# A nanobody against ribonuclease H, substitution by substitution

The surface this nanobody covered was mostly the exposed face and edge of a β-sheet, bordered by short stretches of helix and loop. It belonged to a ribonuclease H from bacteria of the candidate phyla. All structures and binding outcomes here came from a structure prediction model, and none was measured at the bench.

Target sequence: MLVHLYTDGGSRGNPGPSAIGFVIYKLDKFNKLDQLDQSGLCIGNTTNNVAEYKALIYALARCQELGAKQVNCFLDSLLVVNQLNGKFKIKDAKLIPLAQKIKTLEKNFEGVSYTYIPREKNRLADSLVNEALNYR

Starting nanobody: QVQLQESGGGLVQPGGSLRLSCAASGSVSSIILTGWYRQVPGKERELVATINTDGNTNFADSARGRFTISRGNAKNTVYLQMNNLKPEDTAVYYCWSLDADSPLESTWGQGTQVTVSS

Structure prediction before any mutation:
Amino acid sequence: MLVHLYTDGGSRGNPGPSAIGFVIYKLDKFNKLDQLDQSGLCIGNTTNNVAEYKALIYALARCQELGAKQVNCFLDSLLVVNQLNGKFKIKDAKLIPLAQKIKTLEKNFEGVSYTYIPREKNRLADSLVNEALNYR
Amino acid sequence: QVQLQESGGGLVQPGGSLRLSCAASGSVSSIILTGWYRQVPGKERELVATINTDGNTNFADSARGRFTISRGNAKNTVYLQMNNLKPEDTAVYYCWSLDADSPLESTWGQGTQVTVSS
């Protein structure tokens, strides 16, 4: 099963109260994306970049539970996309173990891709972050 | 609008090779992911391979090691090189693209038949 995964992570302050959001879609037989799951969740006090990585960790774990074999991931963080695709070295000690966790999670799938999208194209995942932060 | 046109399908013996081409036209500057899916009648379409704007690729296990995906110099054409073809690779192969401006809608080509005779 192929899924499309949209993730977002954010904080209010950097560092500050942080949350993650994700949406998982499956392509149906009529060329439409059916939503399989969505979630928004507070993750404590951290940075924007840590929240972005944790959003992907939580979401990939959920994709595995749903039985996904291939995952196309869409993120609005160019830094995270470039780090995971090997274009940028990861120098931040807080991000290194998170990126390693993602690479371990990738082994549970037949394939995973990471693609940058503009924030305005990631509205549902962004709204899940904001909703989690608003009702904490 | 994006339009996709596949070519290069046909009949081949087991162990043979084919190269599929997907030419994109129209509003191509907003494409963020292009790929190939295949469909055996009565089954769901399954991923074969994808390539994003950075050239990063993703392959289904059935294709890994035998197939390569690449982008032409002008970025409007994507190629699927299929080597060591097997009877189970027999399917209609569809070019597919995802547009950043309409991320919940994808564009499909008309499909090209690949037949690997045993």

Residues are numbered sequentially along each chain, without an antibody numbering scheme. Each variant was built on and compared with the best design up to that point, called the parent.

## I32V+N56Q

In the starting nanobody, I32 of CDR1 lay against target F74 and T115, and N56 of CDR2 rested on target N85. With both substitutions, predicted affinity rose, and this variant became the parent.

V32 touched target F74 and I117. Q56 hydrogen-bonded to target N85 and the Y114 backbone while leaning on S113, so glutamine's extra methylene may have brought its amide within reach of the strand edge. However, the whole pose shifted: binder D54 gained a hydrogen bond to target N85, and binder P103 lost its backbone bond to target Y6. Neither substitution could be credited alone.

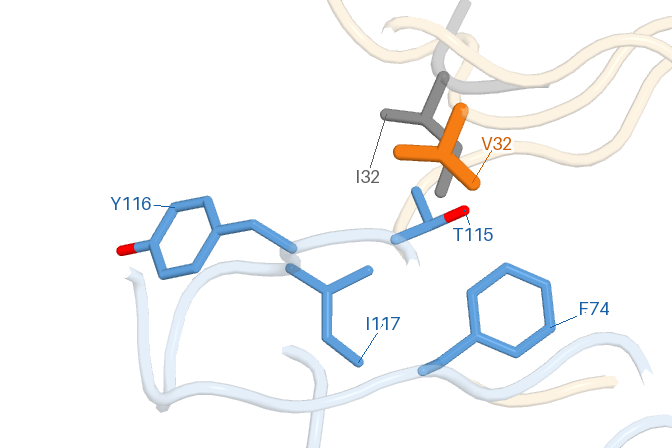
I32V beside target F74, T115 and I117, with the old side chain in gray, the new one in orange and target residues in blue. Only one of the repeated predictions is pictured each time, with dashes for its possible hydrogen bonds; only those that persist from model to model count as bonds in the text.

## L33R+L98A

Binder L33, in CDR1, sat against target N72, and L98, in CDR3, against target F74. Predicted binding was greatly reduced, and the parent was kept.

The model could not place this variant confidently, leaving no contacts to interpret. Arginine brought a long, charged chain to the sheet and alanine removed hydrophobic surface; either could have been costly.

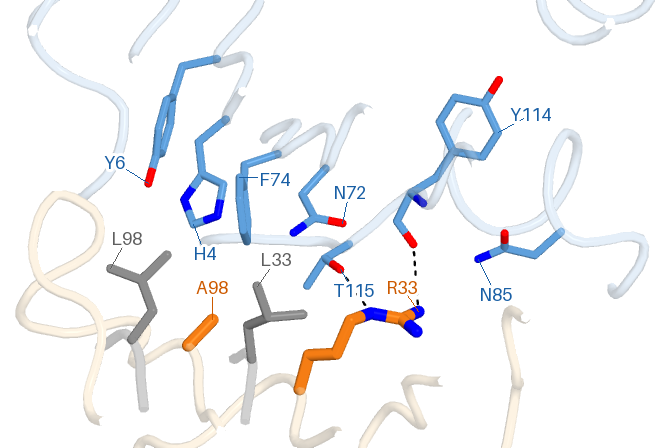
L33R+L98A near target H4, Y6, N72 and F74.

## T50R+N58R+L98Y

In CDR2, T50 grazed target N72, while N58 hydrogen-bonded to it and touched target Q70 and G111. Binder L98 still met target F74. Predicted affinity fell sharply, so the variant was dropped.

No reliable pose emerged. All three replacements were larger and may have crowded the sheet, and arginine could hardly have copied the short-range bonding of N58.

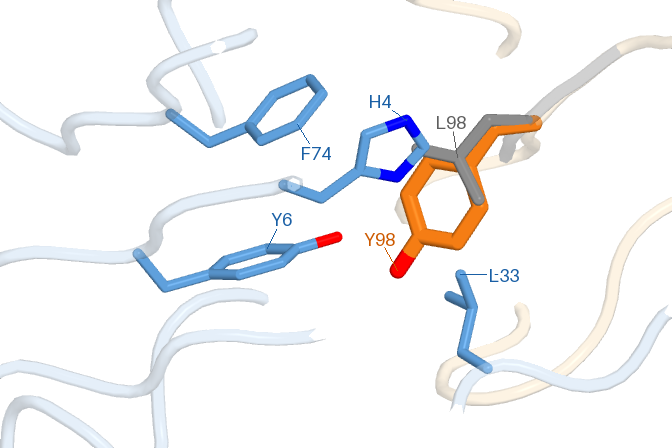
L98Y near target H4, Y6 and F74, with the variant laid onto the parent's pose.

## V32I+F59L+P103L

Binder V32 contacted target F74 and I117, F59 of CDR2 only brushed target Q70, and P103 of CDR3 lay on target Y6 and Y25. This combination improved predicted binding and became the parent.

The restored I32 kept valine's partners. The L59 backbone hydrogen-bonded to target Q70, and L103 stayed on target Y6 but left Y25. Replacing proline may have let CDR3 settle better, though the three effects could not be separated.

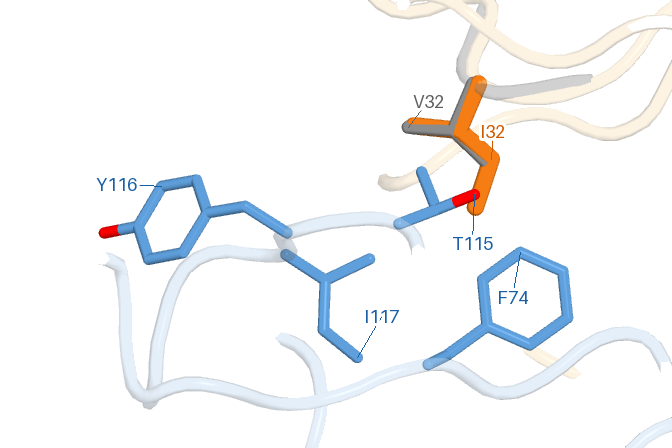
V32I beside target F74, T115 and I117.

## T53K+L98F

T53, in CDR2, had only marginal contact with target T115, whereas binder L98 rested on target F74. The result was a large fall in predicted affinity, and the parent stood.

The variant's placement was uncertain. Phenylalanine preserved hydrophobicity, but its rigid ring may have fitted poorly; the new lysine could equally have been responsible.

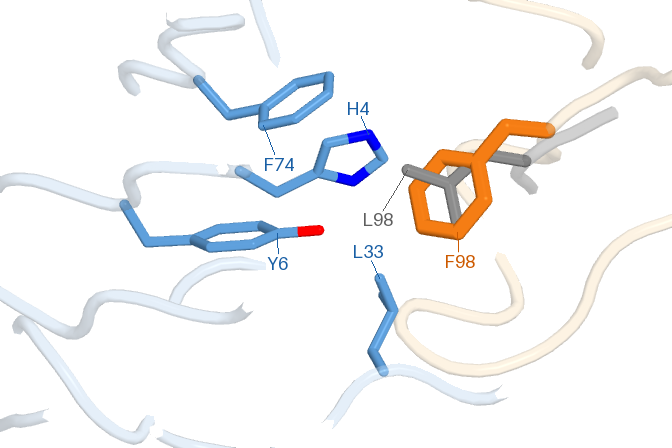
L98F near target H4, Y6 and F74.

## N52Y

N52 of CDR2 hydrogen-bonded to target T115 and the Y114 backbone. This substitution alone strongly reduced predicted binding and was discarded.

The model no longer settled on a pose. The edge of a sheet exposes backbone groups that a small amide can satisfy, and tyrosine probably removed that pairing while adding too much bulk.

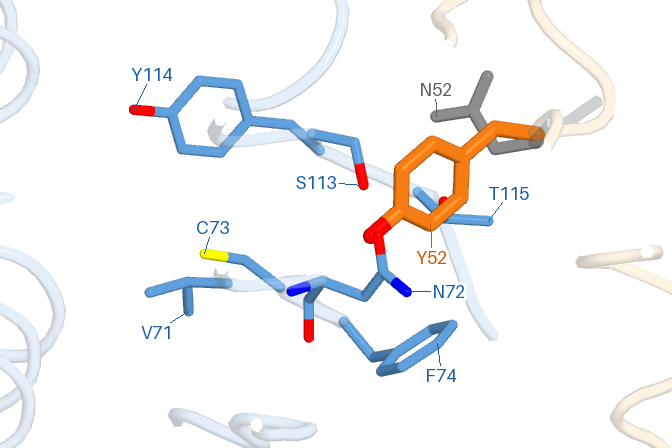
N52Y near target S113, Y114 and T115, with the variant superimposed on the parent's pose.

## T53N+D54N+D101W

Binder T53 skimmed target T115. Its neighbor D54 hydrogen-bonded to target N85 and formed a salt bridge with K87, and D101 of CDR3 formed another with target K121. Predicted affinity fell steeply, leaving the parent in place.

N53 made no consistent contact, N54 bonded to the target Y114 backbone instead, and W101 merely lay against K121. Binder N58 also lost a hydrogen bond to the target V71 backbone. Losing both salt bridges was a plausible cause, since neutral side chains cannot offset a lysine's charge.

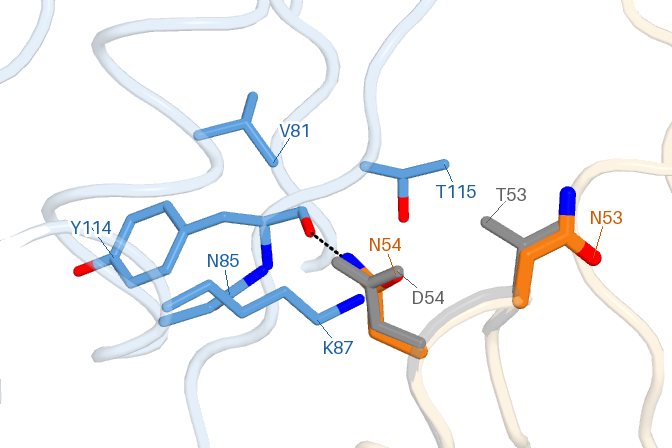
T53N+D54N near target N85, K87, Y114 and T115.

## L33H+Q56L+L104W

Binder L33 touched target N72, Q56 bonded to target N85 and the Y114 backbone, and L104 of CDR3 lay on target Y25. Predicted binding was much reduced, and the substitutions were not retained.

There was no dependable pose to inspect. Leucine cannot make glutamine's side-chain hydrogen bonds, and either new ring might have been hard to accommodate.

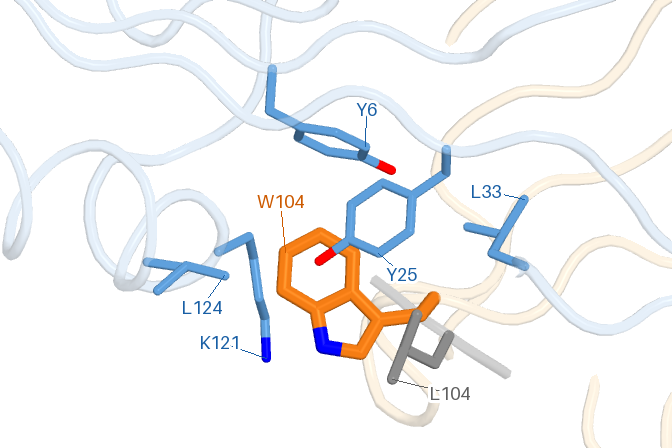
L104W near target Y6, Y25, L33 and K121.

## L98Y+D101S

Both positions were in CDR3, where L98 contacted target F74 and D101 paired with target K121. Again the parent was kept, because predicted affinity fell a long way.

The complex could not be modelled with confidence. Serine removed the charge facing the lysine, and tyrosine enlarged the side chain on the sheet, so the blame remained ambiguous.

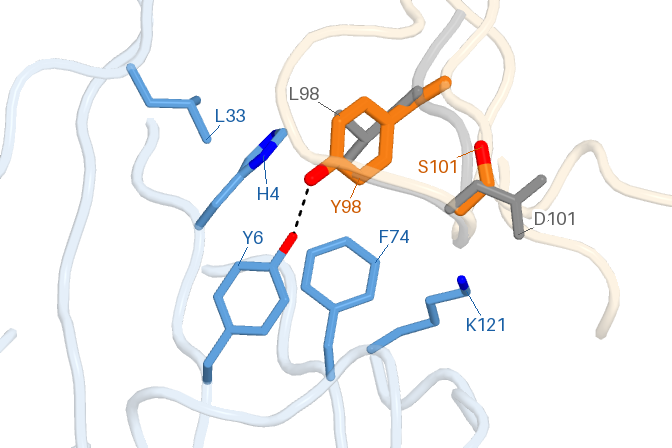
L98Y+D101S near target Y6, F74 and K121.

## I32F+A100M

Binder I32 lay against target F74 and I117, and A100 of CDR3 scarcely reached target K121. Enlarging both reduced predicted binding severely, and the variant was set aside.

No trustworthy pose was found. The region may have lacked room for a ring at 32, a long chain at 100, or both together.

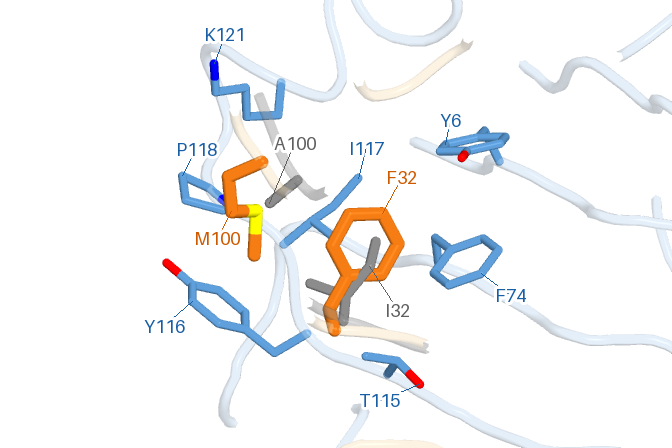
I32F+A100M near target F74, I117, P118 and K121.

## S106G

S106, in CDR3, had no consistent contact with the target. Predicted affinity rose with glycine, and the variant took over as parent.

G106 made no consistent contact either, so the contacts did not explain the gain. Glycine's backbone freedom might have eased the loop's conformation.

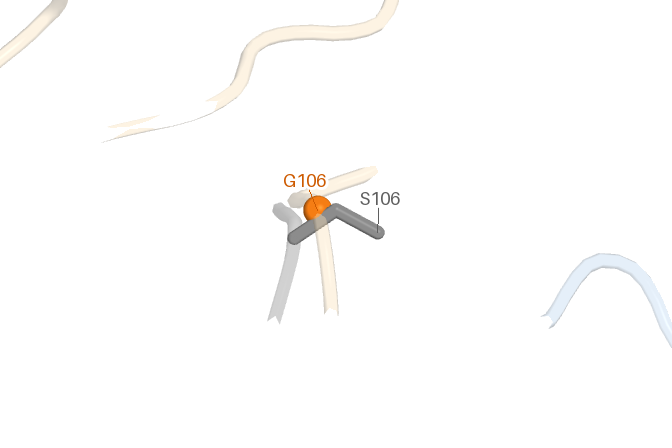
S106G, with no target residue close enough to be drawn.

## I32Y+L33Y+Q56E

In CDR1, I32 touched target F74 and L33 touched target N72. Binder Q56 bridged target N85 and the Y114 backbone. Predicted binding was heavily reduced, so the parent carried on.

The model was unsure where this variant sat. Adjacent tyrosines may have overfilled the space above the sheet, and glutamate, despite resembling glutamine in shape, cannot normally donate a side-chain hydrogen bond.

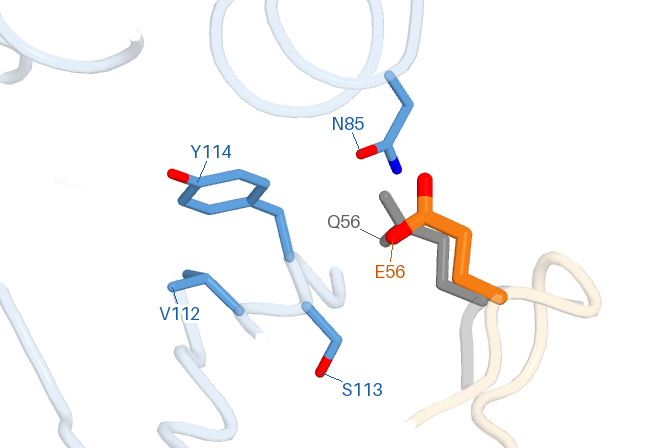
Q56E near target N85, S113 and Y114, with the variant laid onto the parent's pose.

## L59D

Binder L59 hydrogen-bonded through its backbone to target Q70. With aspartate, predicted binding was essentially unchanged, and leucine was retained.

D59 made the same bond. A main-chain contact depends little on side-chain chemistry, which probably explained why such different residues performed alike.

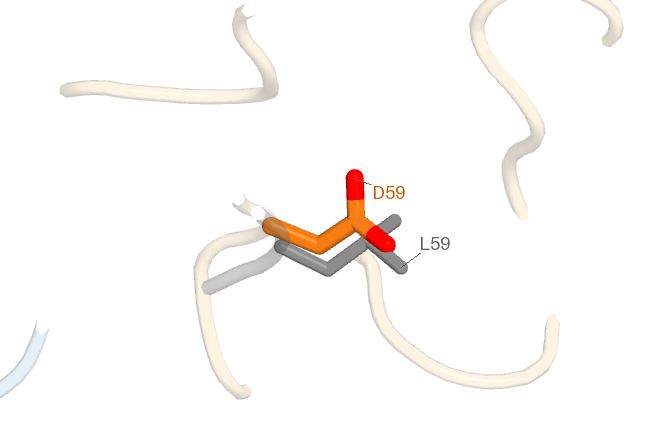
L59D, with no target residue near enough to appear.

## A100V

Binder A100 was just within reach of target K121. Valine improved predicted binding and was carried forward.

V100 nestled against target I117 and K121. Its added methyl groups likely filled a small gap beside the isoleucine and the hydrocarbon part of the lysine.

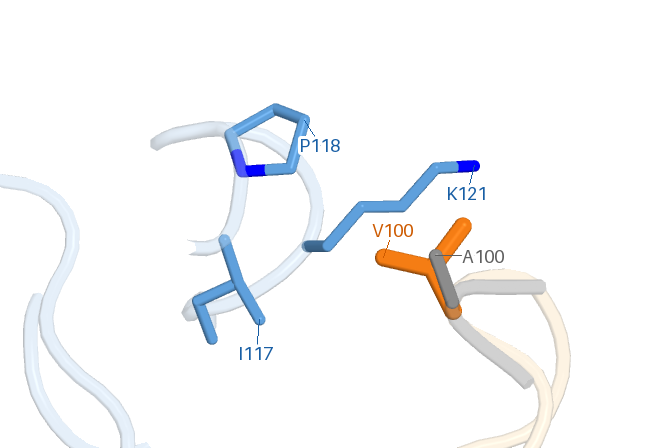
A100V beside target I117, P118 and K121.

## D54R

Binder D54 hydrogen-bonded to target N85 and paired with target K87. Reversing its charge made predicted affinity fall sharply, and the parent was kept.

R54 found a hydrogen bond to target N82 but placed its positive charge close to K87. Attraction had apparently become repulsion. Together with the earlier variant containing D54N, this suggested that the negative charge mattered.

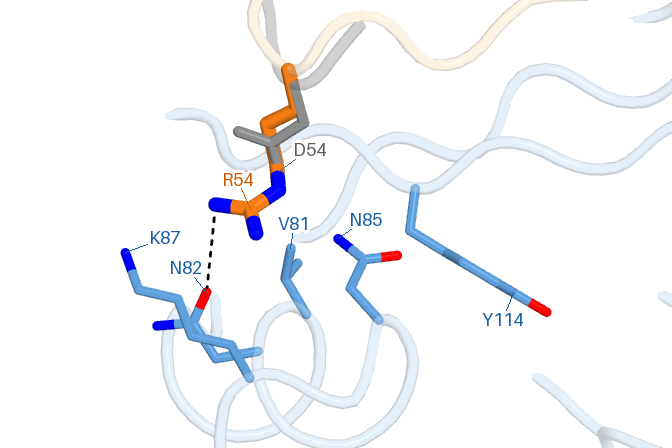
D54R near target N82, N85 and K87.

## The final design

The best design overall carried N56Q+F59L+A100V+P103L+S106G, with position 32 back at isoleucine. Its interface was modelled confidently, and its predicted binding was greatly improved over the start.

Final nanobody: QVQLQESGGGLVQPGGSLRLSCAASGSVSSIILTGWYRQVPGKERELVATINTDGQTNLADSARGRFTISRGNAKNTVYLQMNNLKPEDTAVYYCWSLDVDSLLEGTWGQGTQVTVSS

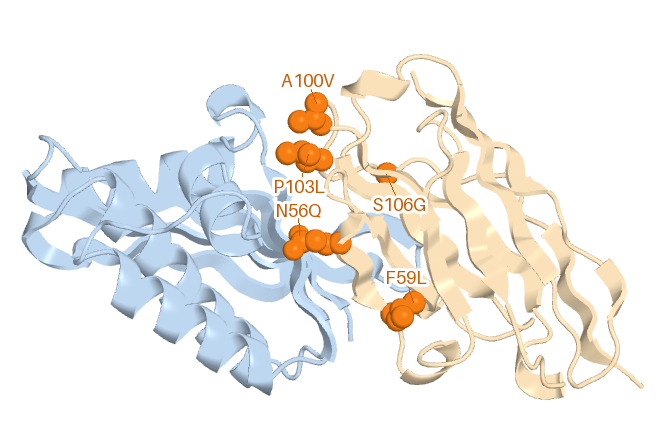
The final complex, with the target in pale blue, the binder in pale orange and side chains that differ from the start as orange spheres.

## What this target wanted from a binder

Along the sheet edge, the predictions favored polar CDR2 side chains: N52 for target Y114 and T115, Q56 for target N85 and Y114, and N58 for target V71, N72 and V112. They also favored acids opposite the flanking lysines, binder D54 at target K87 and D101 at target K121. Single substitutions directly supported N52 and D54; the others were changed only in combinations.

On the sheet face, the favored side chains were aliphatic and moderate in size: binder I32 and L98 on target F74, L33 on N72, L103 on Y6 and L104 on Y25. Binder V100 beside target I117 and glycine at the non-contacting position 106 each helped on their own, while position 59 accepted leucine or aspartate.

The predictions argued most clearly against tyrosine at 52 and arginine at 54. Every variant that replaced binder L33 or L98, put a ring at 32, or removed the amide at 56 or the acid at 101 also fared much worse, although each carried other substitutions that may have shared the blame.